Reading an antibody interface with ferredoxin

Target, a ferredoxin sequence from Aerococcaceae: MKFFVKTEKCIACGRCYLNYPDIFDSTDEGIAFVKETANEKDHTASRNVVYECPTRAIQMVEPDAQV

Starting antibody Fv: VH: QVQLVQSGAEVKKPGSSVKVSCKASGGNFRRDPISWVRQAPGQGLEWMGWIIPLLDMANYAQKFQGRVIITADESSNTAYMELNSLKSEDTAVYYCAKMLFYAGKKKRDNVIDALAIWGQGTMVTVSS VL: DIVLTQTPLSLPVSLGDQASISCRSSQSLLGRGGINYLHWYLQKPGQSPKLLIYKASDRASGVPDRFSGSGSGTDFTLKISRVEAEDLGVYFCSQTLQVFPYTFGAGTKLELK

Computed backbone of the complex, before any changes:
């Protein structure tokens, strides 16, 4: 299970990348994205971020095994 | 300066509906969530739900799911809360309240993750 | 839902006293970034709530320095070093760690003896 950010739902509040800087970062405009270096175990250990996002822009999805 | 101005007091009969308006001036109406919070006489505060106008997305506390409708009109910078099937226990002051985010600035001290601005409140009385 | 328990529910004081109000959370409000998502409001008689303290210890604009917030995790305290007449009213703690729903404590009424 890995995080996915629906960027169209992001209000740039900073909650995810201020509280989980090892997993999330932001664009210059404050829009959240998942860092390329984050691994699946770190995502699962941090699953509570799904409920901490004010707009529920962060979801956990099954990674594509062929990606 | 950010200010929220609500519509006036209302007296309603059981079984009817009420719609309270909340006009915002200043701030970022599209991105800032607008919450609705009620307070029965002599009681505490109860969060009902909110809207994110940018997303046209409302979310509700489970207690109010199915009875409350929260909307926003970007052209007038106004949010609305409609509560249906009114009962006497819905007699309360209804507040709109706004969170302020300083998105785009990466300093933690610029983020106020709290209900920073409150409307003046709207008394809704439900009596037969 | 996160439950916030305030003590005391009523706090009689004389002007000039120190006052201390406790808020205990059913779950930790401390985020990984070191932010406590616990806030304090004052509702003066006949008025809307007003934000006093956010993120446990940060004073809102225009709030006098006689108000201070402390604590972390599950236990939080609001202190007033010298109570003035304009400080009377009901104090609420609130959490924004979990969004649906946001929750409030039951309130602490600060009133004259």
């Amino acid at each position: 299970m890995k995080f996915f950010v629906k960027t169209e739902k992001c209000i740039a509040c900073g909650r995810c990348y201020l509280n989980y800087p090892d997993i999330f970062d932001s664009t210059d405009e404050g829009i959240a994205f998942v860092k390329e270096t984050a691994n699946e175990k770190d995502h699962t250990a941090s699953r509570n971020v799904v409920y901490e996002c004010p707009t529920r822009a962060i979801q956990m999805v099954e990674p594509d095994a062929q990606v | 300066q950010v200010q929220l101005v609500q519509s006036g007091a209302e007296v309603k009969k059981p079984g009817s509906s009420v719609k309270v308006s909340c006009k915002a001036s200043g701030g970022n109406f599209r991105r800032d969530p607008i919450s609705w919070v009620r307070q029965a006489p002599g009681q505490g505060l109860e969060w009902m739900g909110w809207i994110i106008p940018l997303l046209d997305m409302a979310n509700y506390a489970q207690k109010f799911q199915g009875r409350v409708i929260i909307t926003a009109d970007e052209s007038s910078n106004t949010a609305y809360m409609e509560l249906n099937s009114l009962k006497s226990e819905d007699t309360a002051v209804y507040y709109c309240a706004k969170m302020l985010f300083y998105a785009g600035k990466k300093k933690r001290d610029n983020v106020i993750d709290a209900l920073a601005i409150w409307g003046q409140g709207t008394m809704v009385t439900v009596s037969s | 839902d996160i439950v916030l328990t305030q003590t005391p529910l009523s706090l009689p004081v004389s002007l000039g006293d120190q006052a201390s109000i406790s808020c205990r959370s059913s779950q930790s409000l401390l985020g990984r970034g070191g932010i406590n998502y616990l806030h304090w409001y004052l509702q003066k008689p006949g008025q809307s709530p007003k934000l006093l303290i956010y993120k446990a210890s940060d004073r809102a604009s225009g709030v006098p320095d006689r108000f201070s917030g402390s604590g972390s995790g599950t236990d939080f305290t609001l202190k007033i070093s010298r109570v003035e007449a304009e400080d009377l009213g009901v104090y609420f703690c609130s959490q924004t760690l979990q969004v649906f729903p946001y929750t409030f404590g039951a309130g602490t009424k600060l009133e004259l003896k």

Numbering is sequential along each chain. Antibody residues are labelled VH or VL, and all others belong to the target. The site combined loops around I11, C13 and P54 with a helix bearing R15, L18 and N19. Initially, VH P33, I52 and F101 packed against target I11, VH D113 paired with target R15, and VL CDR1 met target N19.

All structures and binding effects here were computed, not measured, and could be mistaken. Each variant was built on and compared with the baseline, the best design up to that point.

The variant combining VH A103F and VL G33Y was predicted to bind less tightly than the baseline. VH A103, in CDR3, had grazed target A12, while the VL G33 backbone had hydrogen-bonded to target N19. The variant had no reliable pose, and either large ring could have been responsible.

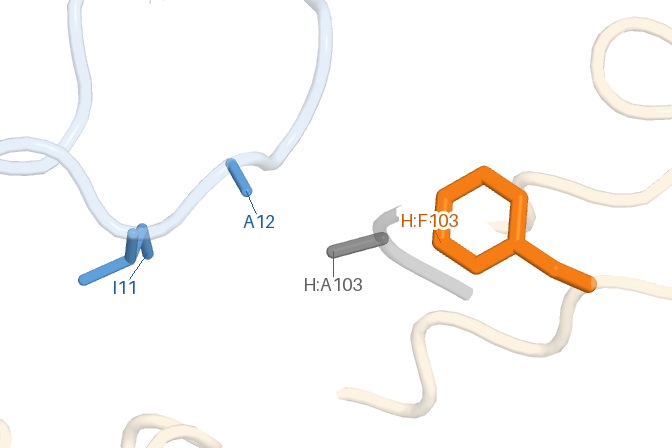
VH A103F overlaid on the earlier pose near target I11 and A12, with the old side chain gray, the new one orange and the target blue. Throughout, dashed lines are the polar contacts of just the one model drawn; some don't hold up in repeat predictions, and the text doesn't count them.

The model suggested that VH D109K did not change binding. This CDR3 aspartate had no lasting target contact, and lysine only brushed target L18. Reversing a charge apparently mattered little at the fringe of the site.

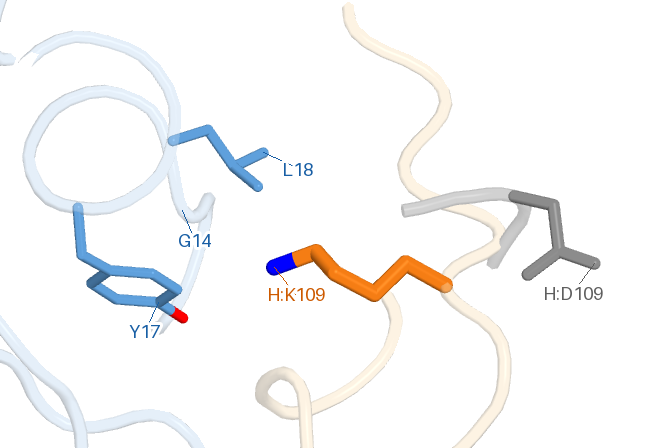
VH D109K near target G14, Y17 and L18.

VL P101A was predicted to improve binding, and it entered the baseline. Neither side chain at this CDR3 position touched the target steadily, but VL V99 gained packing against target R15, VL F100 against target P54, and VH R108 formed a salt bridge with target D25. Proline restricts the backbone, so removing it may have let the loop settle more closely.

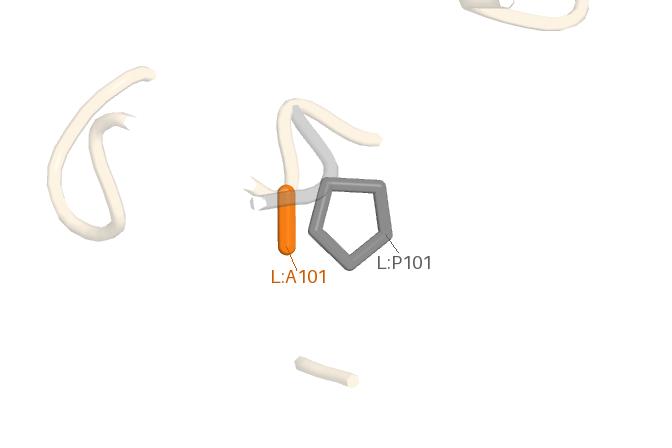
VL P101A, with no target residue close enough to draw.

With VL Y37L, the modelled complex seemed more loosely bound. The CDR1 tyrosine had packed against target R15 and N19 and hydrogen-bonded to N19. Leucine, shorter and without a hydroxyl, hardly reached either, and VL R32 also lost contacts with target N19. Both reach and a polar tip likely mattered.

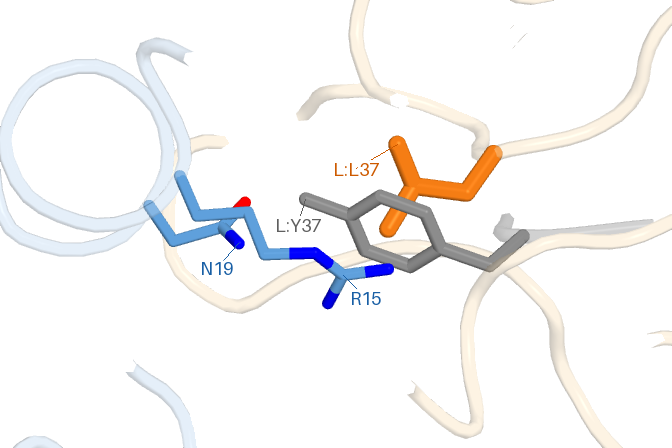
VL Y37L beside target R15 and N19.

The VL G31Q variant was predicted to associate about as readily as the baseline. Where this CDR1 glycine had skimmed target N19, glutamine packed against it and hydrogen-bonded to target E52. However, a VL G33 backbone bond to target N19 disappeared, so gains and losses may have cancelled.

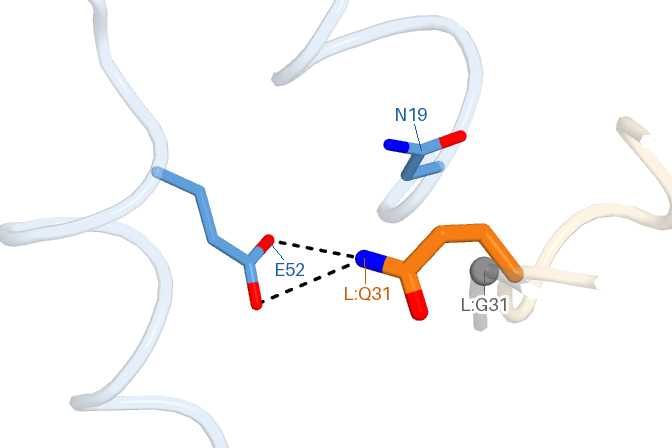
VL G31Q beside target N19 and E52.

The VH F101Y variant was computed to bind about as tightly as the baseline. Tyrosine preserved this CDR3 ring's packing against target I11 and C13 and added A12. The shared aromatic ring seemed to do the work, with no evident benefit from the hydroxyl.

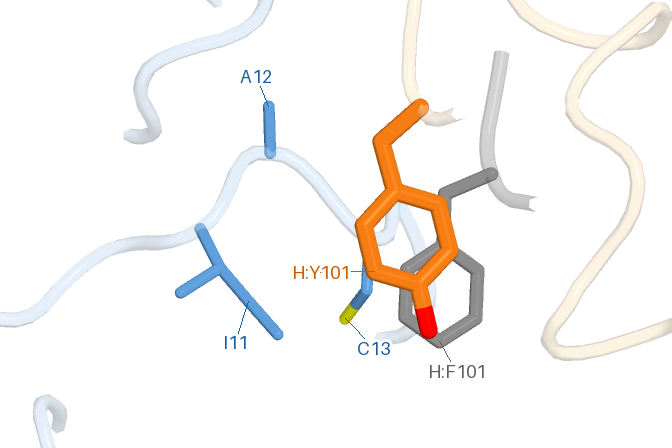
VH F101Y beside target I11, A12 and C13.

The model suggested that VH D113S loosened binding. The CDR3 aspartate had formed a salt bridge with target R15, whereas the short, neutral serine made no steady contact. VH R108 also lost its bridge to target D25, but the direct loss of a charge partner for R15 was the simplest explanation.

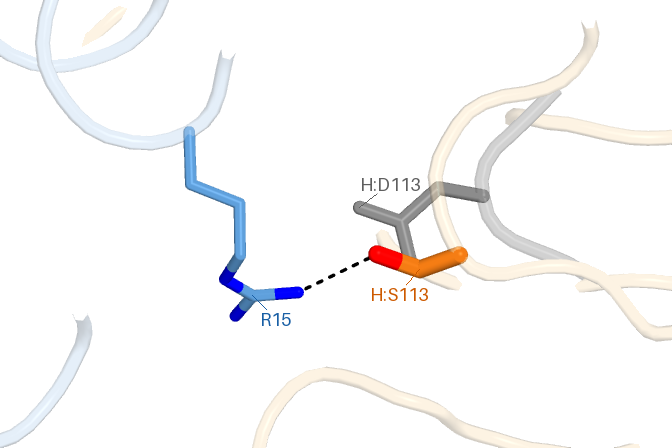
VH D113S beside target R15.

VH L55Q was expected to make little or no difference to binding. Both side chains at this CDR2 position packed against target K9 and T55. Against such polar neighbours, reaching the surface may have mattered more than being hydrophobic.

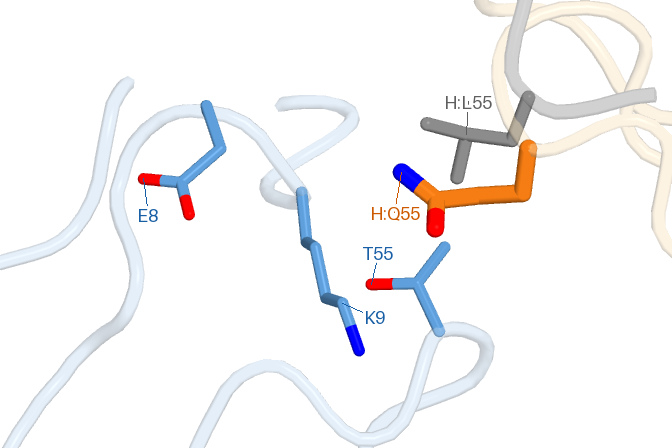
VH L55Q beside target E8, K9 and T55.

With VL G31R, the modelled complex seemed about as tightly bound as before. Arginine added packing against target N19 and a salt bridge with target E52, but a VL G33 backbone bond to N19 was lost again. As with glutamine, new contacts seemed to replace an old one without net gain.

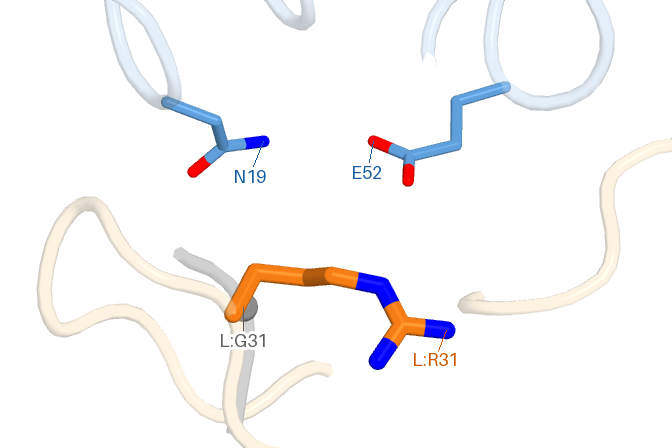
VL G31R beside target N19 and E52.

The variant with VL G33A and VL V99A was predicted to associate less readily. At VL 33, backbone hydrogen bonds with target N19 gave way to simple packing. At VL 99, alanine still touched target P54 but no longer reached R15. Disturbing a glycine's backbone or shrinking a hydrophobic contact could each explain the result.

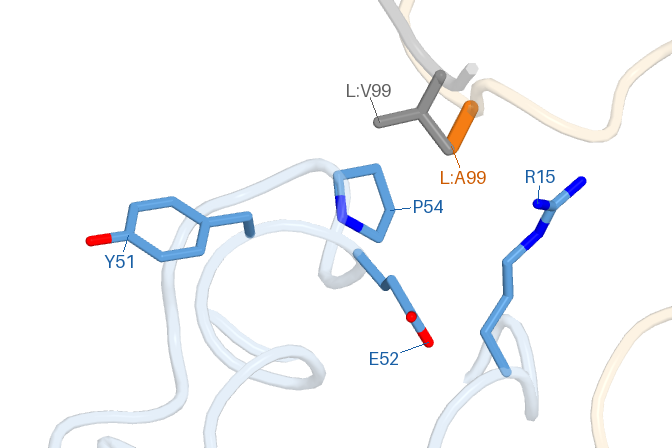
VL V99A near target R15, Y51, E52 and P54.

The variant carrying VH F101G and VL Y37D was computed to bind less tightly. Removing both rings erased their contacts, with target I11 and C13 on one side and R15 and N19 on the other. The pose shifted and VH Y102 reached target D28, E29 and G30, apparently without compensating. The two losses could not be weighed separately.

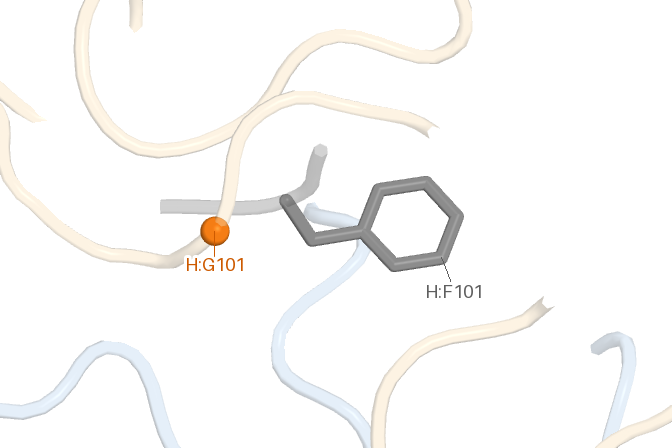
VH F101G, with the old binder overlaid on the new pose and no target residue close enough to draw.

The model suggested that VL T96F together with VL V99E loosened binding. VL 96 kept its backbone hydrogen bond to target R15, but glutamate at VL 99 lost valine's packing against R15 and P54. A nearby arginine did not guarantee a salt bridge. The lost packing was a plausible cause, although the bulky phenylalanine may have contributed.

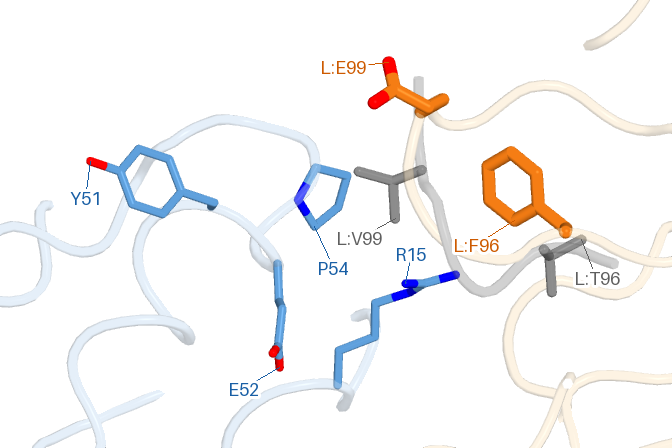
VL T96F and V99E near target R15, Y51, E52 and P54.

VL G33N with VL Y37E was predicted to impair binding severely. Both original residues had hydrogen-bonded to target N19, and the variant could not be placed with confidence. Altering both partners of N19 may have undone this part of the interface, though no new contacts were available to test that reading.

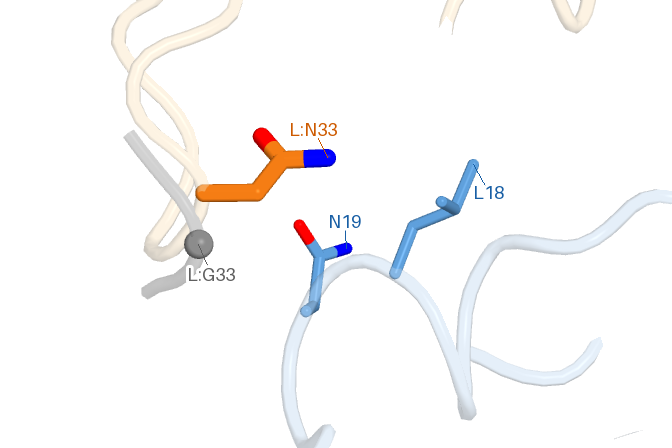
VL G33N near target L18 and N19.

With VH M99L, the modelled complex seemed more tightly bound, and this variant became the baseline. Neither residue, at the base of CDR3, contacted the target steadily. The pose shifted, VH Y102 gained a hydrogen bond to target Y17, and the salt bridges from VH K105 and R108 to target D25 vanished. Branched leucine may have supported the loop differently.

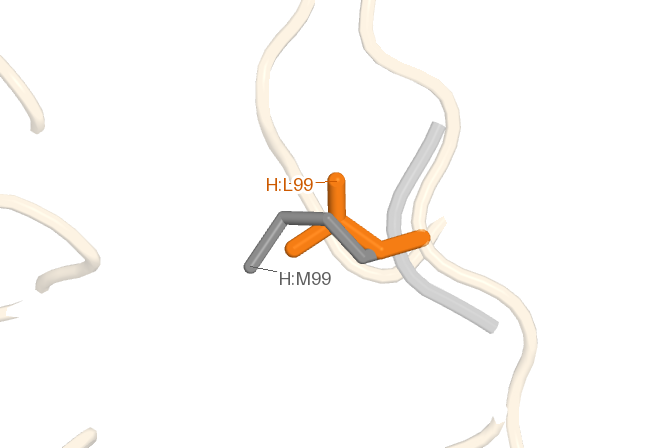
VH M99L, with no target residue close enough to draw.

On this baseline, the VH F101Y variant was predicted to associate less readily. Tyrosine again added target A12 to the contacts with I11 and C13, but neighbouring VH Y102 lost its bond to target Y17. That bond was absent from the earlier baseline, which might explain why the same substitution had been neutral there.

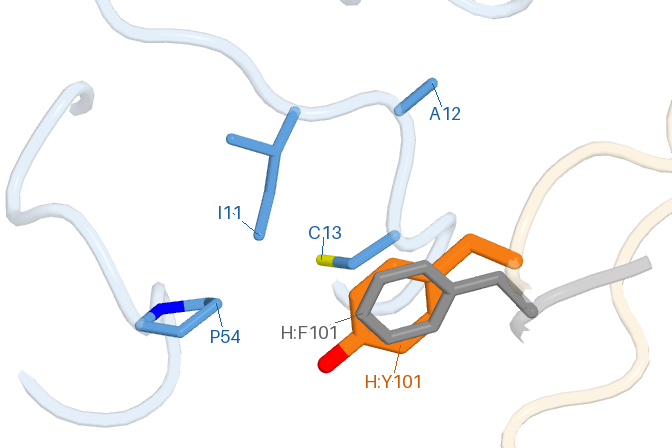
VH F101Y beside target I11, A12, C13 and P54.

The variant pairing VH I34T with VL Y102L was computed to bind more tightly, and both substitutions were kept. Neither position, in VH CDR1 and VL CDR3 respectively, had steady target contacts before or after. VH M57 and VL F100 gained packing against target R56, while VH Y102 lost its bond to target Y17. The benefit was presumably indirect and could not be assigned to either substitution.

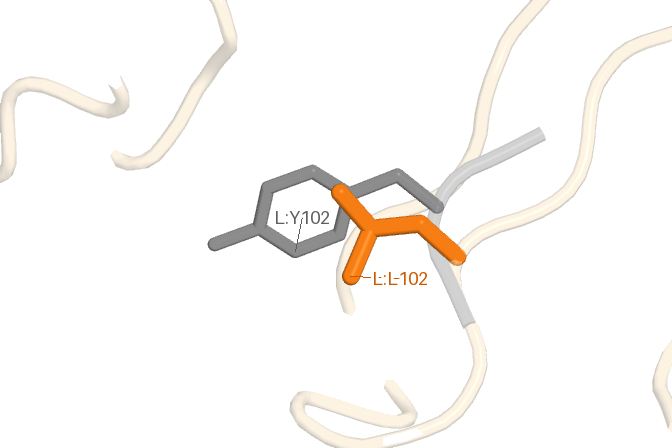
VL Y102L, with no target residue close enough to draw.

The model suggested that VH P53A with VL L97S left binding essentially unchanged. VH 53, in CDR2, stayed out of steady contact, and serine at VL 97 retained leucine's backbone hydrogen bond to target R15. A contact made through the backbone can often survive a change of side chain.

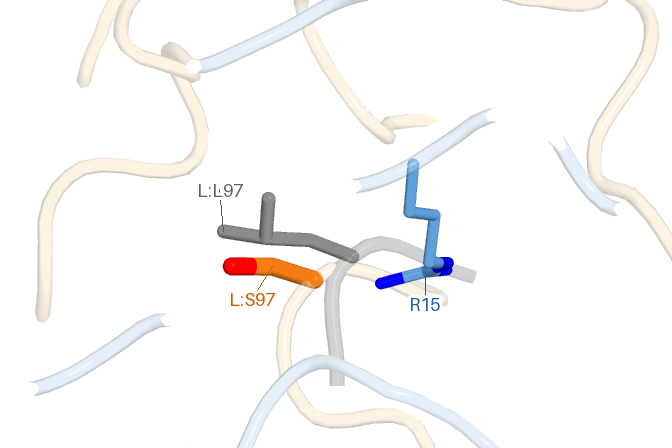
VL L97S beside target R15.

VH F101Q was predicted to cause a large loss of binding. Glutamine kept none of the ring's packing against target I11 and C13, and VH M57, Y102 and K106 lost contacts too. A flexible, polar side chain seemed a poor match for this nonpolar patch, even though VH R108 regained its bridge to target D25.

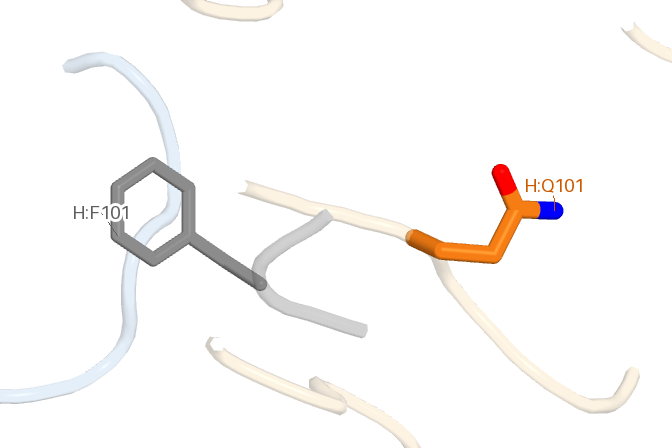
VH F101Q, with the old binder overlaid on the new pose and no target residue close enough to draw.

The best design carried VH I34T, VH M99L, VL P101A and VL Y102L. It was predicted to bind far better than the start, with moderate confidence in the modelled interface.

Final Fv: VH: QVQLVQSGAEVKKPGSSVKVSCKASGGNFRRDPTSWVRQAPGQGLEWMGWIIPLLDMANYAQKFQGRVIITADESSNTAYMELNSLKSEDTAVYYCAKLLFYAGKKKRDNVIDALAIWGQGTMVTVSS VL: DIVLTQTPLSLPVSLGDQASISCRSSQSLLGRGGINYLHWYLQKPGQSPKLLIYKASDRASGVPDRFSGSGSGTDFTLKISRVEAEDLGVYFCSQTLQVFALTFGAGTKLELK

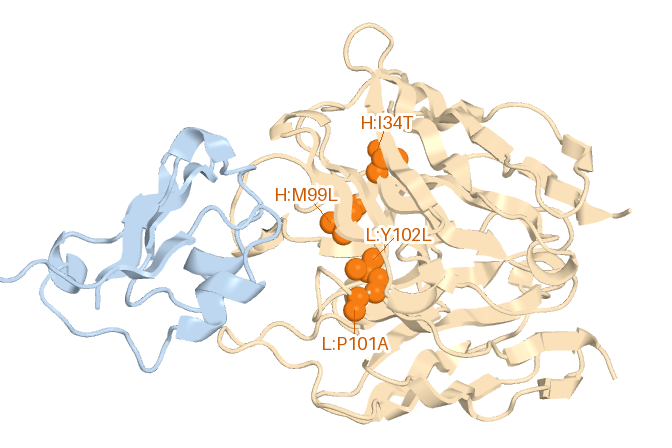
The final complex, with the target pale blue, the antibody pale orange and substituted side chains as orange spheres.

For this target, the predictions favored an aromatic ring at VH 101, preferably phenylalanine, against target I11 and C13. They favored aspartate at VH 113 to pair with target R15, and tyrosine at VL 37 to pack against R15 and hydrogen-bond to N19. Glycine at VL 33, bonding to target N19, and valine at VL 99, covering target R15 and P54, also looked worth keeping, although each was changed only alongside another substitution.

VL 31, VH 55 and VH 109 tolerated the polar or charged replacements tried, but extra contacts there brought no predicted gain, and salt bridges to target D25 were a poor guide to outcome. The predictions argued against removing the two key rings or the acidic partner of R15. They favored preserving those contacts while adjusting supporting residues that did not themselves touch the target.